The starting design is a 112-residue nanobody (VHH) that sits against a TfoX/Sxy family transcriptional regulator of competence genes from Pseudomonadota, using all three CDR loops and part of its framework. The structures and binding effects described here come from a structure prediction model, so they are presumably sensible estimates, but none is a measurement.

Target sequence: MSVVSARELALDFAERIKTLGAISVSRFFGGAGLVVAGVQFGFVMKGSLYLRVNDKTRPNFEALGAAPFTYAGRTDKVTVATYYEAPCDVVDDPDELGRWANEAHCAALAARQRSRSAKRG

Starting nanobody: EVQLVESGGGLVQAGGSLRLSCVASGITVRTAHLAWYRQPPGNERDWVATILRDVLIYADSVKGRFTVSRDNAKNTLYLQMNSLEPEDTATYYCWDLHNQIWGQGTLVTVSS

Backbone model:
């Protein structure tokens, strides 16, 4: 077998991303999630790293030709517009990978904070 | 505001069954990207199953024993757990991908 598992690839990314401290790798969606402090900022699926985006960062991904994660639904493709494939130029540059991963973590954390119940204030 | 509340946990003998509920507010279960996770005592959180509209994906360890379903009118996700084993003992959580929201969890204890 020459295919690297999603978990193995995610562990490799976790080792290479130094800007976020300890990154946990967990099973996710049949792939592998990248988690810091309980927040999943990215995942590996089908050999690619996907990073969390928001409205401010998504254009940077699109400008480099990156696409959102999609999967086959029962009748059509479903787009997960909050996670985009990391561009090759980013993945190959340790400093850029760290920076984009940090922005992904901030986006994921902000989504959780915004989504928390107003009852708690 | 997005909130997920799990319930239905308890003590059950090996071979038994239990149905967990995850009641959602602030999102629509019919179209949400939701998953069940579990955290065994002293261990890390582990993925159990995912539901994406009509697509269901299960971890190998629970395939054939656990079934995910939903009641859109009640905005509730279910996890039907059959043929329970002591290794299924864990706190079970539902989780929303887009909002990064976890429920508080419900404890399932499977006794030998």
């Amino acid at each position: 077998m020459s295919v690297v598992s999603a978990r193995e690839l995610a562990l490799d990314f976790a080792e290479r991303i130094k800007t976020l401290g300890a990154i946990s790798v967990s099973r996710f969606f049949g792939g592998a999630g990248l988690v810091v402090a309980g927040v999943q900022f990215g995942f590996v699926m089908k050999g690619s790293l996907y990073l969390r985006v928001n409205d401010k960062t998504r254009p940077n991904f699109e400008a480099l030709g990156a696409a959102p994660f999609t999967y086959a639904g029962r009748t059509d493709k479903v787009t997960v517009a909050t996670y985009y494939e990391a561009p090759c130029d980013v993945v190959d540059d340790p400093d850029e990978l760290g920076r984009w991963a940090n922005e992904a973590h901030c986006a994921a954390l902000a989504a959780r904070q915004r989504s928390r119940s107003a009852k708690r204030g | 505001e997005v909130q997920l509340v799990e319930s239905g946990g308890g003590l059950v003998q090996a071979g038994g069954s239990l149905r967990l509920s995850c009641v959602a507010s602030g999102i629509t279960v019919r179209t949400a990207h939701l998953a069940w996770y579990r955290q065994p005592p002293g261990n890390e959180r582990d993925w159990v199953a995912t539901i994406l509209r009509d697509v269901l994906i299960y971890a190998d360890s629970v395939k054939g024993r656990f079934t995910v379903s939903r009641d859109n009118a009640k905005n509730t996700l279910y996890l039907q757990m059959n043929s329970l084993e002591p290794e299924d003992t864990a706190t079970y959580y539902c989780w929303d991908l887009h909002n990064q929201i976890w429920g508080q969890g419900t404890l399932v204890t499977v006794s030998s």

Numbering is sequential along each chain and follows no antibody scheme. The binder's CDR3 reaches from target Phe28, Gln40 and Tyr83 to a helix carrying Arg112, Ser115 and Arg116. CDR1 meets target Tyr71, CDR2 lies against target Phe29, Tyr71 and Arg74, and framework residues Tyr37, Asp46 and Trp47 gather around target Arg27. Each round makes one substitution in the baseline, the best design so far.

Round 1 changes binder Leu52 to Ile in CDR2, where the leucine rests against target Phe29 and Tyr71. Predicted binding is weaker. The variant cannot be placed reliably, so its contacts are unknown, but branching closer to the backbone may fit this spot less well.

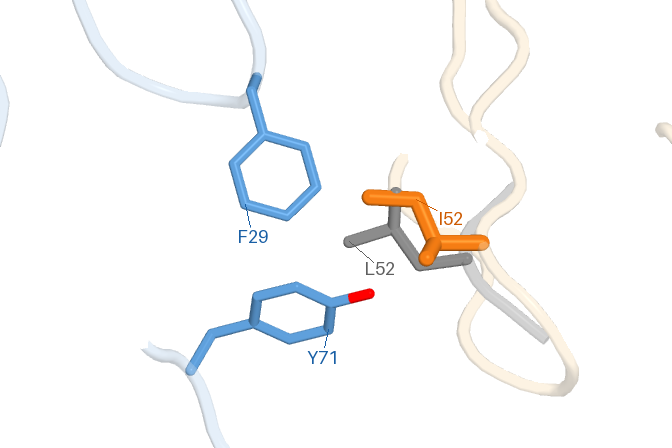
Binder Leu52 to Ile beside target Phe29 and Tyr71, with the old side chain in gray, the new one in orange and target residues in blue. Each close-up shows one of several predicted models, with close polar atoms joined by dashes; the discussion ignores those that don't recur across predictions.

In round 2, binder Leu97 goes to Tyr. This CDR3 leucine lies against target Phe28 and Tyr83, and its backbone hydrogen-bonds to target Arg52. Predicted binding is about the same, and the baseline stays. The nanobody adopts a different pose, with the tyrosine only grazing target Lys46, Ser48 and Glu85, so the result does not show that tyrosine fits the original site.

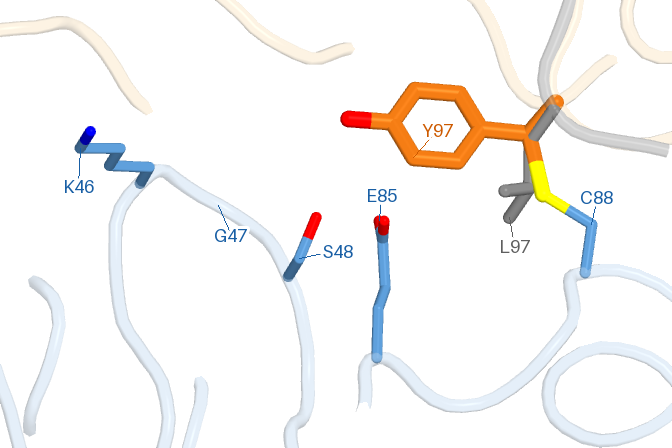
Binder Leu97 to Tyr, with the old binder laid onto the new pose near target Lys46, Ser48 and Glu85.

Round 3 takes binder Trp95 to Phe, at a CDR3 position touching target Phe28 and Gln40. The result is weaker predicted binding, with no dependable pose. The smaller ring probably cannot cover the surface that tryptophan spans.

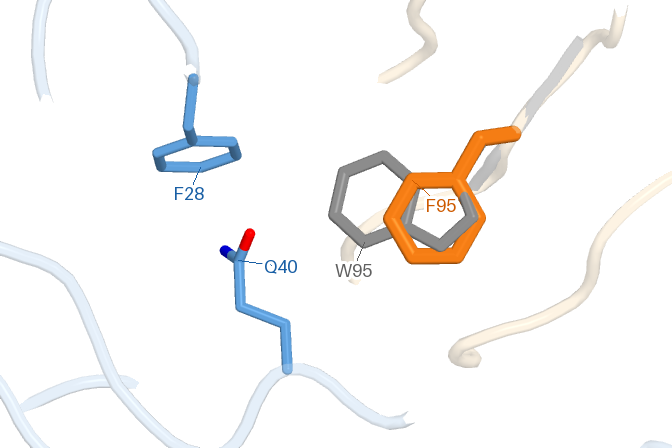
Binder Trp95 to Phe, laid onto the earlier pose beside target Phe28 and Gln40.

Binder Asp54 to Trp follows in round 4. The CDR2 aspartate leans on target Arg74 and hydrogen-bonds to it through its own backbone. Predicted binding weakens, and the variant's position is uncertain. A bulky neutral ring may be a poor replacement for a small acidic group next to arginine.

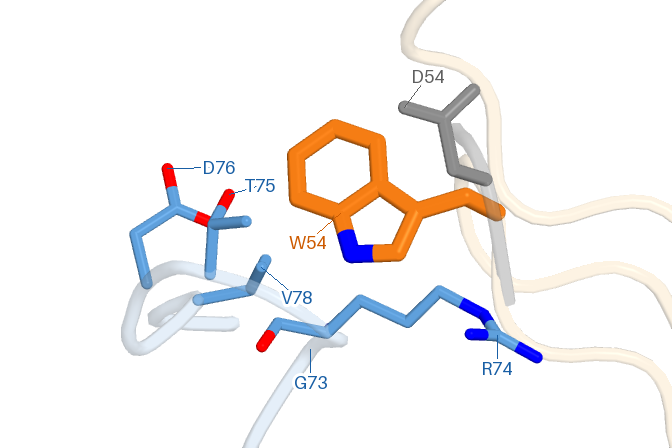
Binder Asp54 to Trp near target Gly73, Arg74, Thr75, Asp76 and Val78.

Round 5 changes binder Gln100 to Leu in CDR3. The glutamine touches target Gln40, Ala108 and Arg112, and hydrogen-bonds to target Tyr83 and the Gln40 backbone. There is little change in predicted binding, and the substitution is not kept. Leucine still meets Ala108 and Arg112 but gives up the hydrogen bonds, while binder Glu1 loses target Arg116 and binder Ile101 loses target Arg112. Nonpolar contact with the helix may offset these losses.

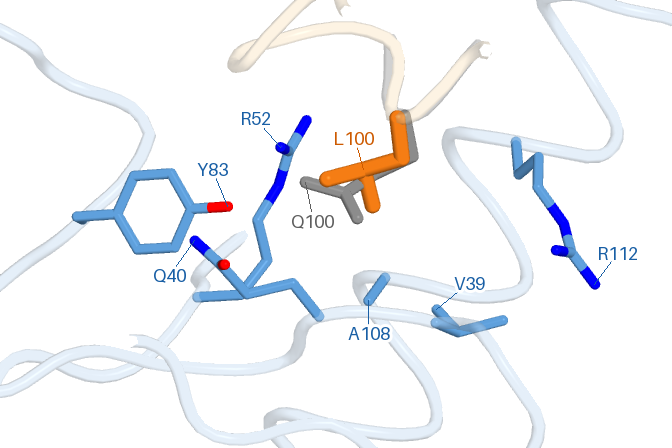
Binder Gln100 to Leu among target Gln40, Tyr83, Ala108 and Arg112.

Round 6 tries binder Leu97 to Val, replacing the side chain that meets target Phe28 and Tyr83. Binding is predicted to be weaker. No trustworthy pose emerges, though valine is plausibly too short to reach both rings.

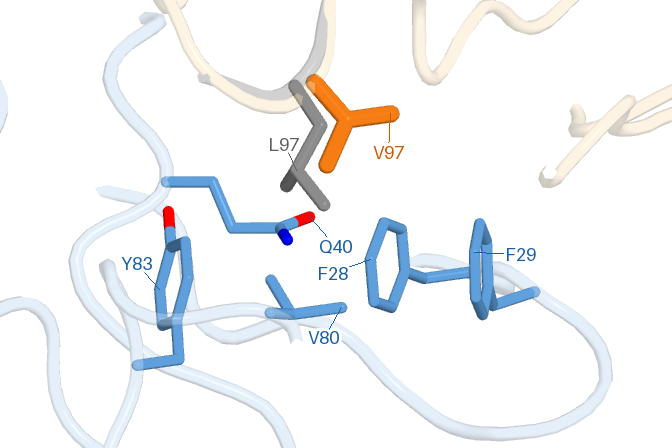
Binder Leu97 to Val, laid onto the earlier pose near target Phe28, Phe29 and Tyr83.

In round 7, binder Trp95, the neighbor of target Phe28 and Gln40, goes to Leu. Predicted binding is weaker, and the placement is unresolved. Together with the phenylalanine result, this suggests that the site needs the breadth of tryptophan and that hydrophobicity alone is not enough.

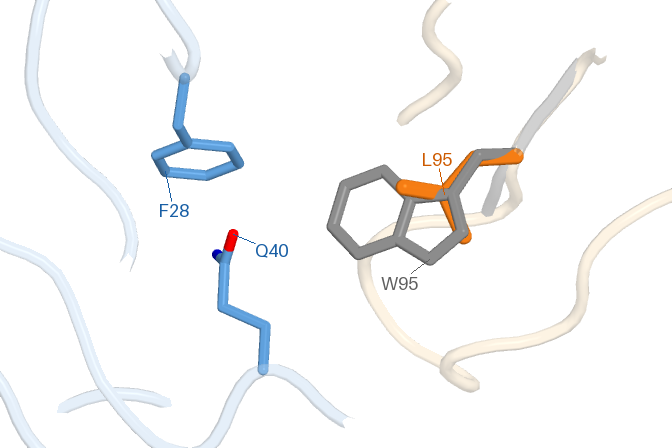
Binder Trp95 to Leu, laid onto the earlier pose with target Phe28 and Gln40.

Round 8 changes binder Leu97 to Ile, again beside target Phe28 and Tyr83. The variant has weaker predicted binding and no reliable pose. Isoleucine matches leucine in size and is similarly nonpolar, so shape is the likely issue. Like valine, it branches right next to the backbone.

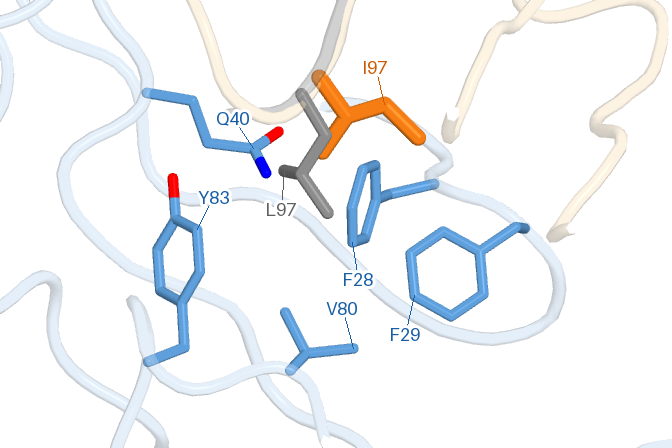
Binder Leu97 to Ile among target Phe28, Phe29, Gln40, Val80 and Tyr83.

Round 9 takes binder His98 to Tyr. The CDR3 histidine touches target Thr82, and its backbone hydrogen-bonds to target Arg52. Predicted binding comes out weaker. The complex is too uncertain to read contacts from, but the longer ring may crowd this part of the interface.

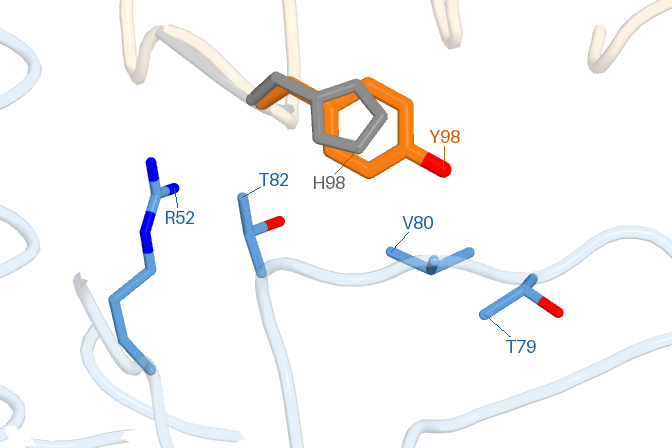
Binder His98 to Tyr, laid onto the earlier pose near target Arg52, Val80 and Thr82.

The substitution in round 10 is binder Asn99 to His. This CDR3 asparagine touches and hydrogen-bonds to target Ser115, and shares a backbone hydrogen bond with target Arg112. Predicted binding is essentially unchanged, so the baseline stands. Histidine keeps the Ser115 contact without either hydrogen bond, which suggests that those bonds contribute little.

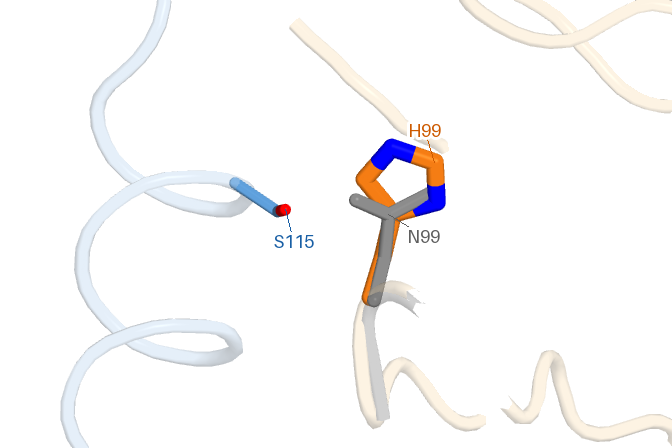
Binder Asn99 to His beside target Ser115.

Round 11 changes binder Ile101 to Trp at the end of CDR3, where the isoleucine lies along target Arg112, Ser115 and Arg116. This weakens predicted binding and leaves the pose in doubt. Tryptophan may be too large to lie against the helix here.

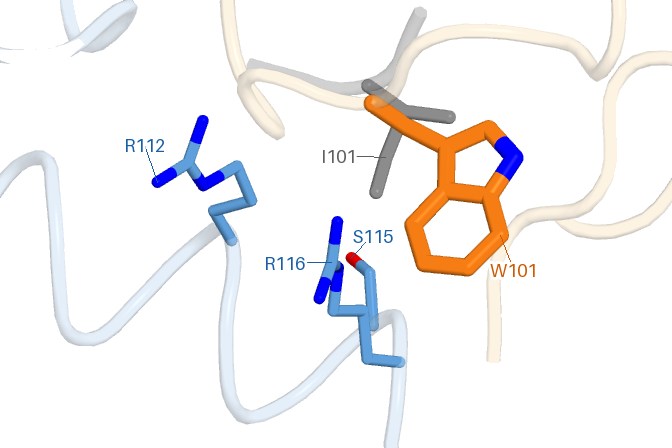
Binder Ile101 to Trp with target Arg112, Ser115 and Arg116.

In round 12, binder His33 goes to Phe in CDR1. The histidine touches target Tyr71 and hydrogen-bonds to it. Predicted binding is far stronger, and this variant becomes the baseline. The phenylalanine nestles against target Phe28, Phe29 and Val80, a nonpolar cluster that probably suits it better than it suits a polar ring. Nearby, binder Leu52 trades target Phe29 and Tyr71 for Val78. Binder Gln100 also gains target Val39, while binder Ile101 loses target Arg112.

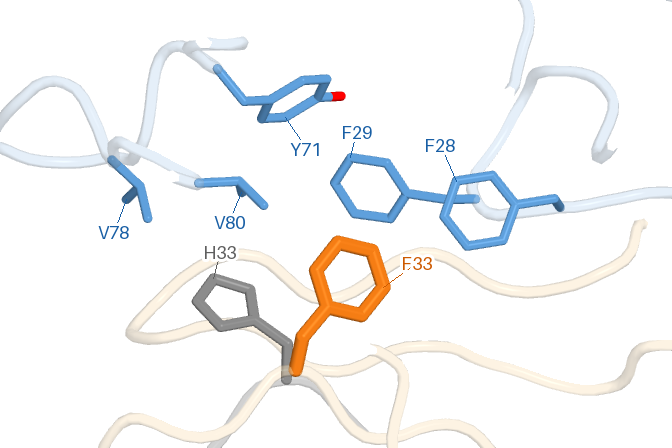
Binder His33 to Phe among target Phe28, Phe29, Tyr71, Val78 and Val80.

Round 13 takes binder Phe33 to Leu, replacing the ring that meets target Phe28, Phe29 and Val80. Predicted binding holds about level, and Phe33 stays. Leucine touches only Phe28, so nonpolar character may matter more here than aromaticity or reaching the whole cluster.

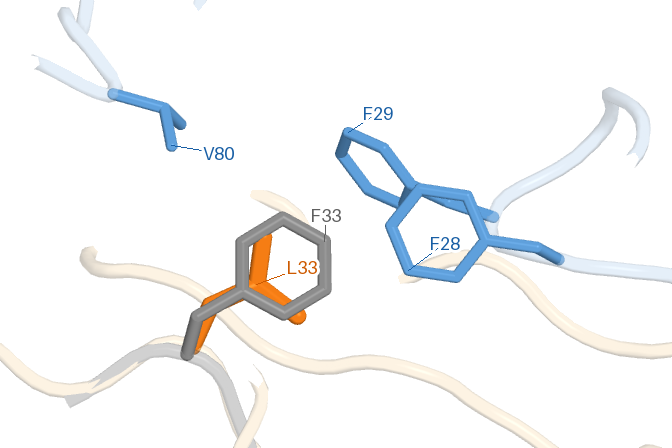
Binder Phe33 to Leu beside target Phe28, Phe29 and Val80.

Round 14 changes binder His98 to Asn. In the current baseline, the histidine touches and hydrogen-bonds to target Thr82, with its backbone bonded to target Arg52. Predicted binding is stronger, and Asn98 joins Phe33 in the baseline. Asparagine makes the same contacts, so they do not explain the gain, although the salt bridge from binder Asp46 to target Arg27, present at the start, reappears. A compact polar residue may simply fit more easily, which would agree with the tyrosine result.

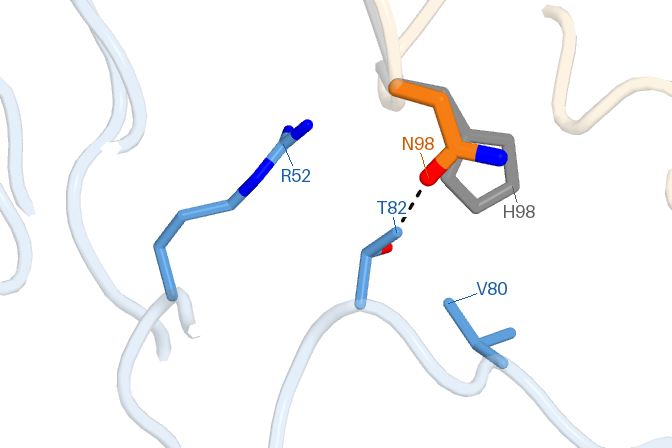
Binder His98 to Asn near target Arg52, Val80 and Thr82.

In round 15, binder Thr50 goes to Val at a CDR2 position against target Phe29. Predicted binding hardly moves, and threonine is retained. The similarly shaped valine keeps that contact, suggesting that the hydroxyl is dispensable. Elsewhere, binder Asp46 settles against target Arg27, binder Val55 leaves target Phe29, and binder Leu97 loses its backbone bond to target Arg52.

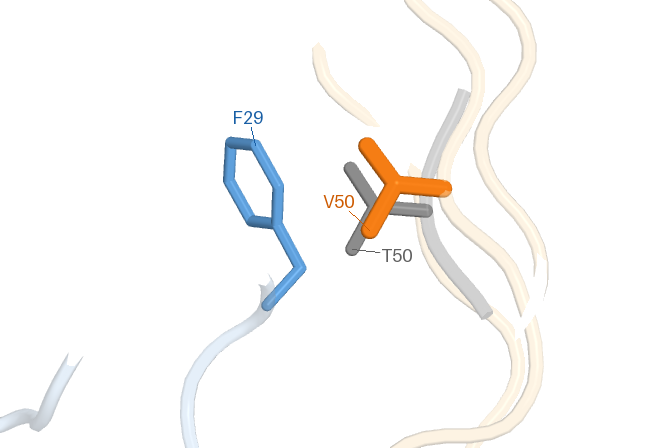
Binder Thr50 to Val beside target Phe29.

Round 16 changes binder Ala59 to Asp in CDR2, where the alanine only brushes target Arg27. Stronger predicted binding follows, and Asp59 is carried forward with Phe33 and Asn98. The aspartate lies against Arg27 and forms a salt bridge with it, and the backbone of binder Trp47 gains a hydrogen bond to the same arginine. Pairing opposite charges at a previously marginal contact is the likely benefit.

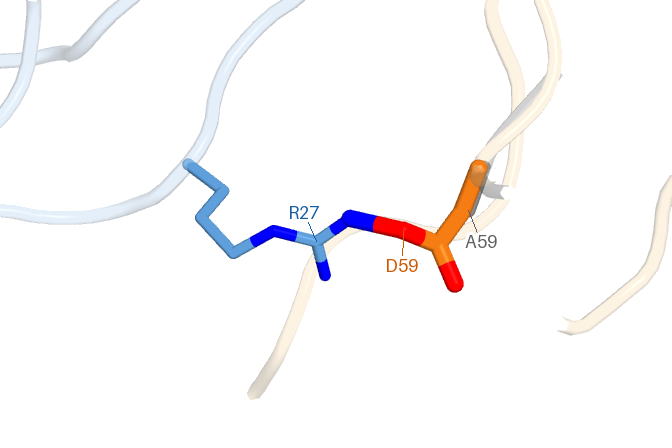
Binder Ala59 to Asp beside target Arg27.

Round 17 takes binder Thr50 to Arg, at the contact with target Phe29. Predicted binding is far weaker, and no credible pose is found. A long, charged side chain probably cannot be accommodated where the small threonine and valine both fit.

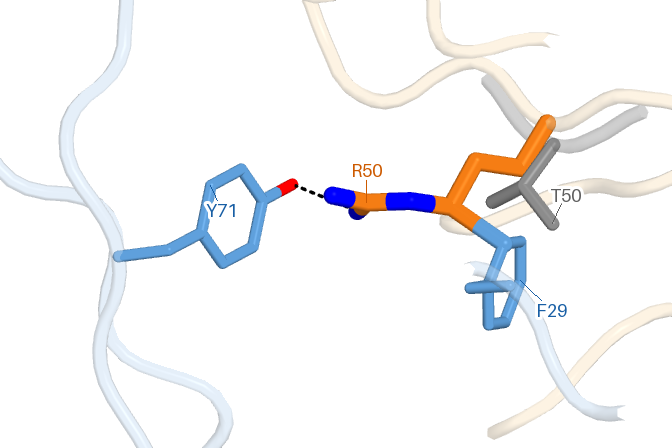
Binder Thr50 to Arg near target Phe29 and Tyr71.

The best design overall combines His33 to Phe, His98 to Asn and Ala59 to Asp. Its predicted binding is far stronger than that of the starting nanobody, and its interface is modelled with confidence.

Final nanobody: EVQLVESGGGLVQAGGSLRLSCVASGITVRTAFLAWYRQPPGNERDWVATILRDVLIYDDSVKGRFTVSRDNAKNTLYLQMNSLEPEDTATYYCWDLNNQIWGQGTLVTVSS

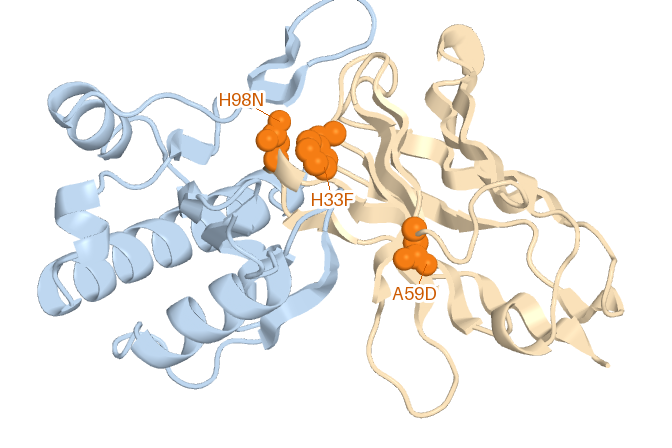
The final complex, with the target in pale blue, the binder in pale orange and the side chains that differ from the start as orange spheres.

The predictions favor a binder that covers target Phe28, Phe29 and their neighbors with closely fitted, mostly nonpolar side chains. On the binder, that means Phe or Leu at 33, Trp at 95, Leu at 97 and a small residue such as Thr or Val at 50. Around this core, they favor binder Asp59 to pair with target Arg27 and a compact, polar Asn98 beside target Thr82, with binder Leu52, Asp54 and Ile101 left in place. Binder positions 99 and 100 appear more forgiving, accepting His and Leu respectively despite the lost hydrogen bonds.

The binder substitutions to avoid, according to the predictions, are a smaller side chain at 95, branching next to the backbone at 52 or 97, a large aromatic ring at 54, 98 or 101, and above all arginine at 50.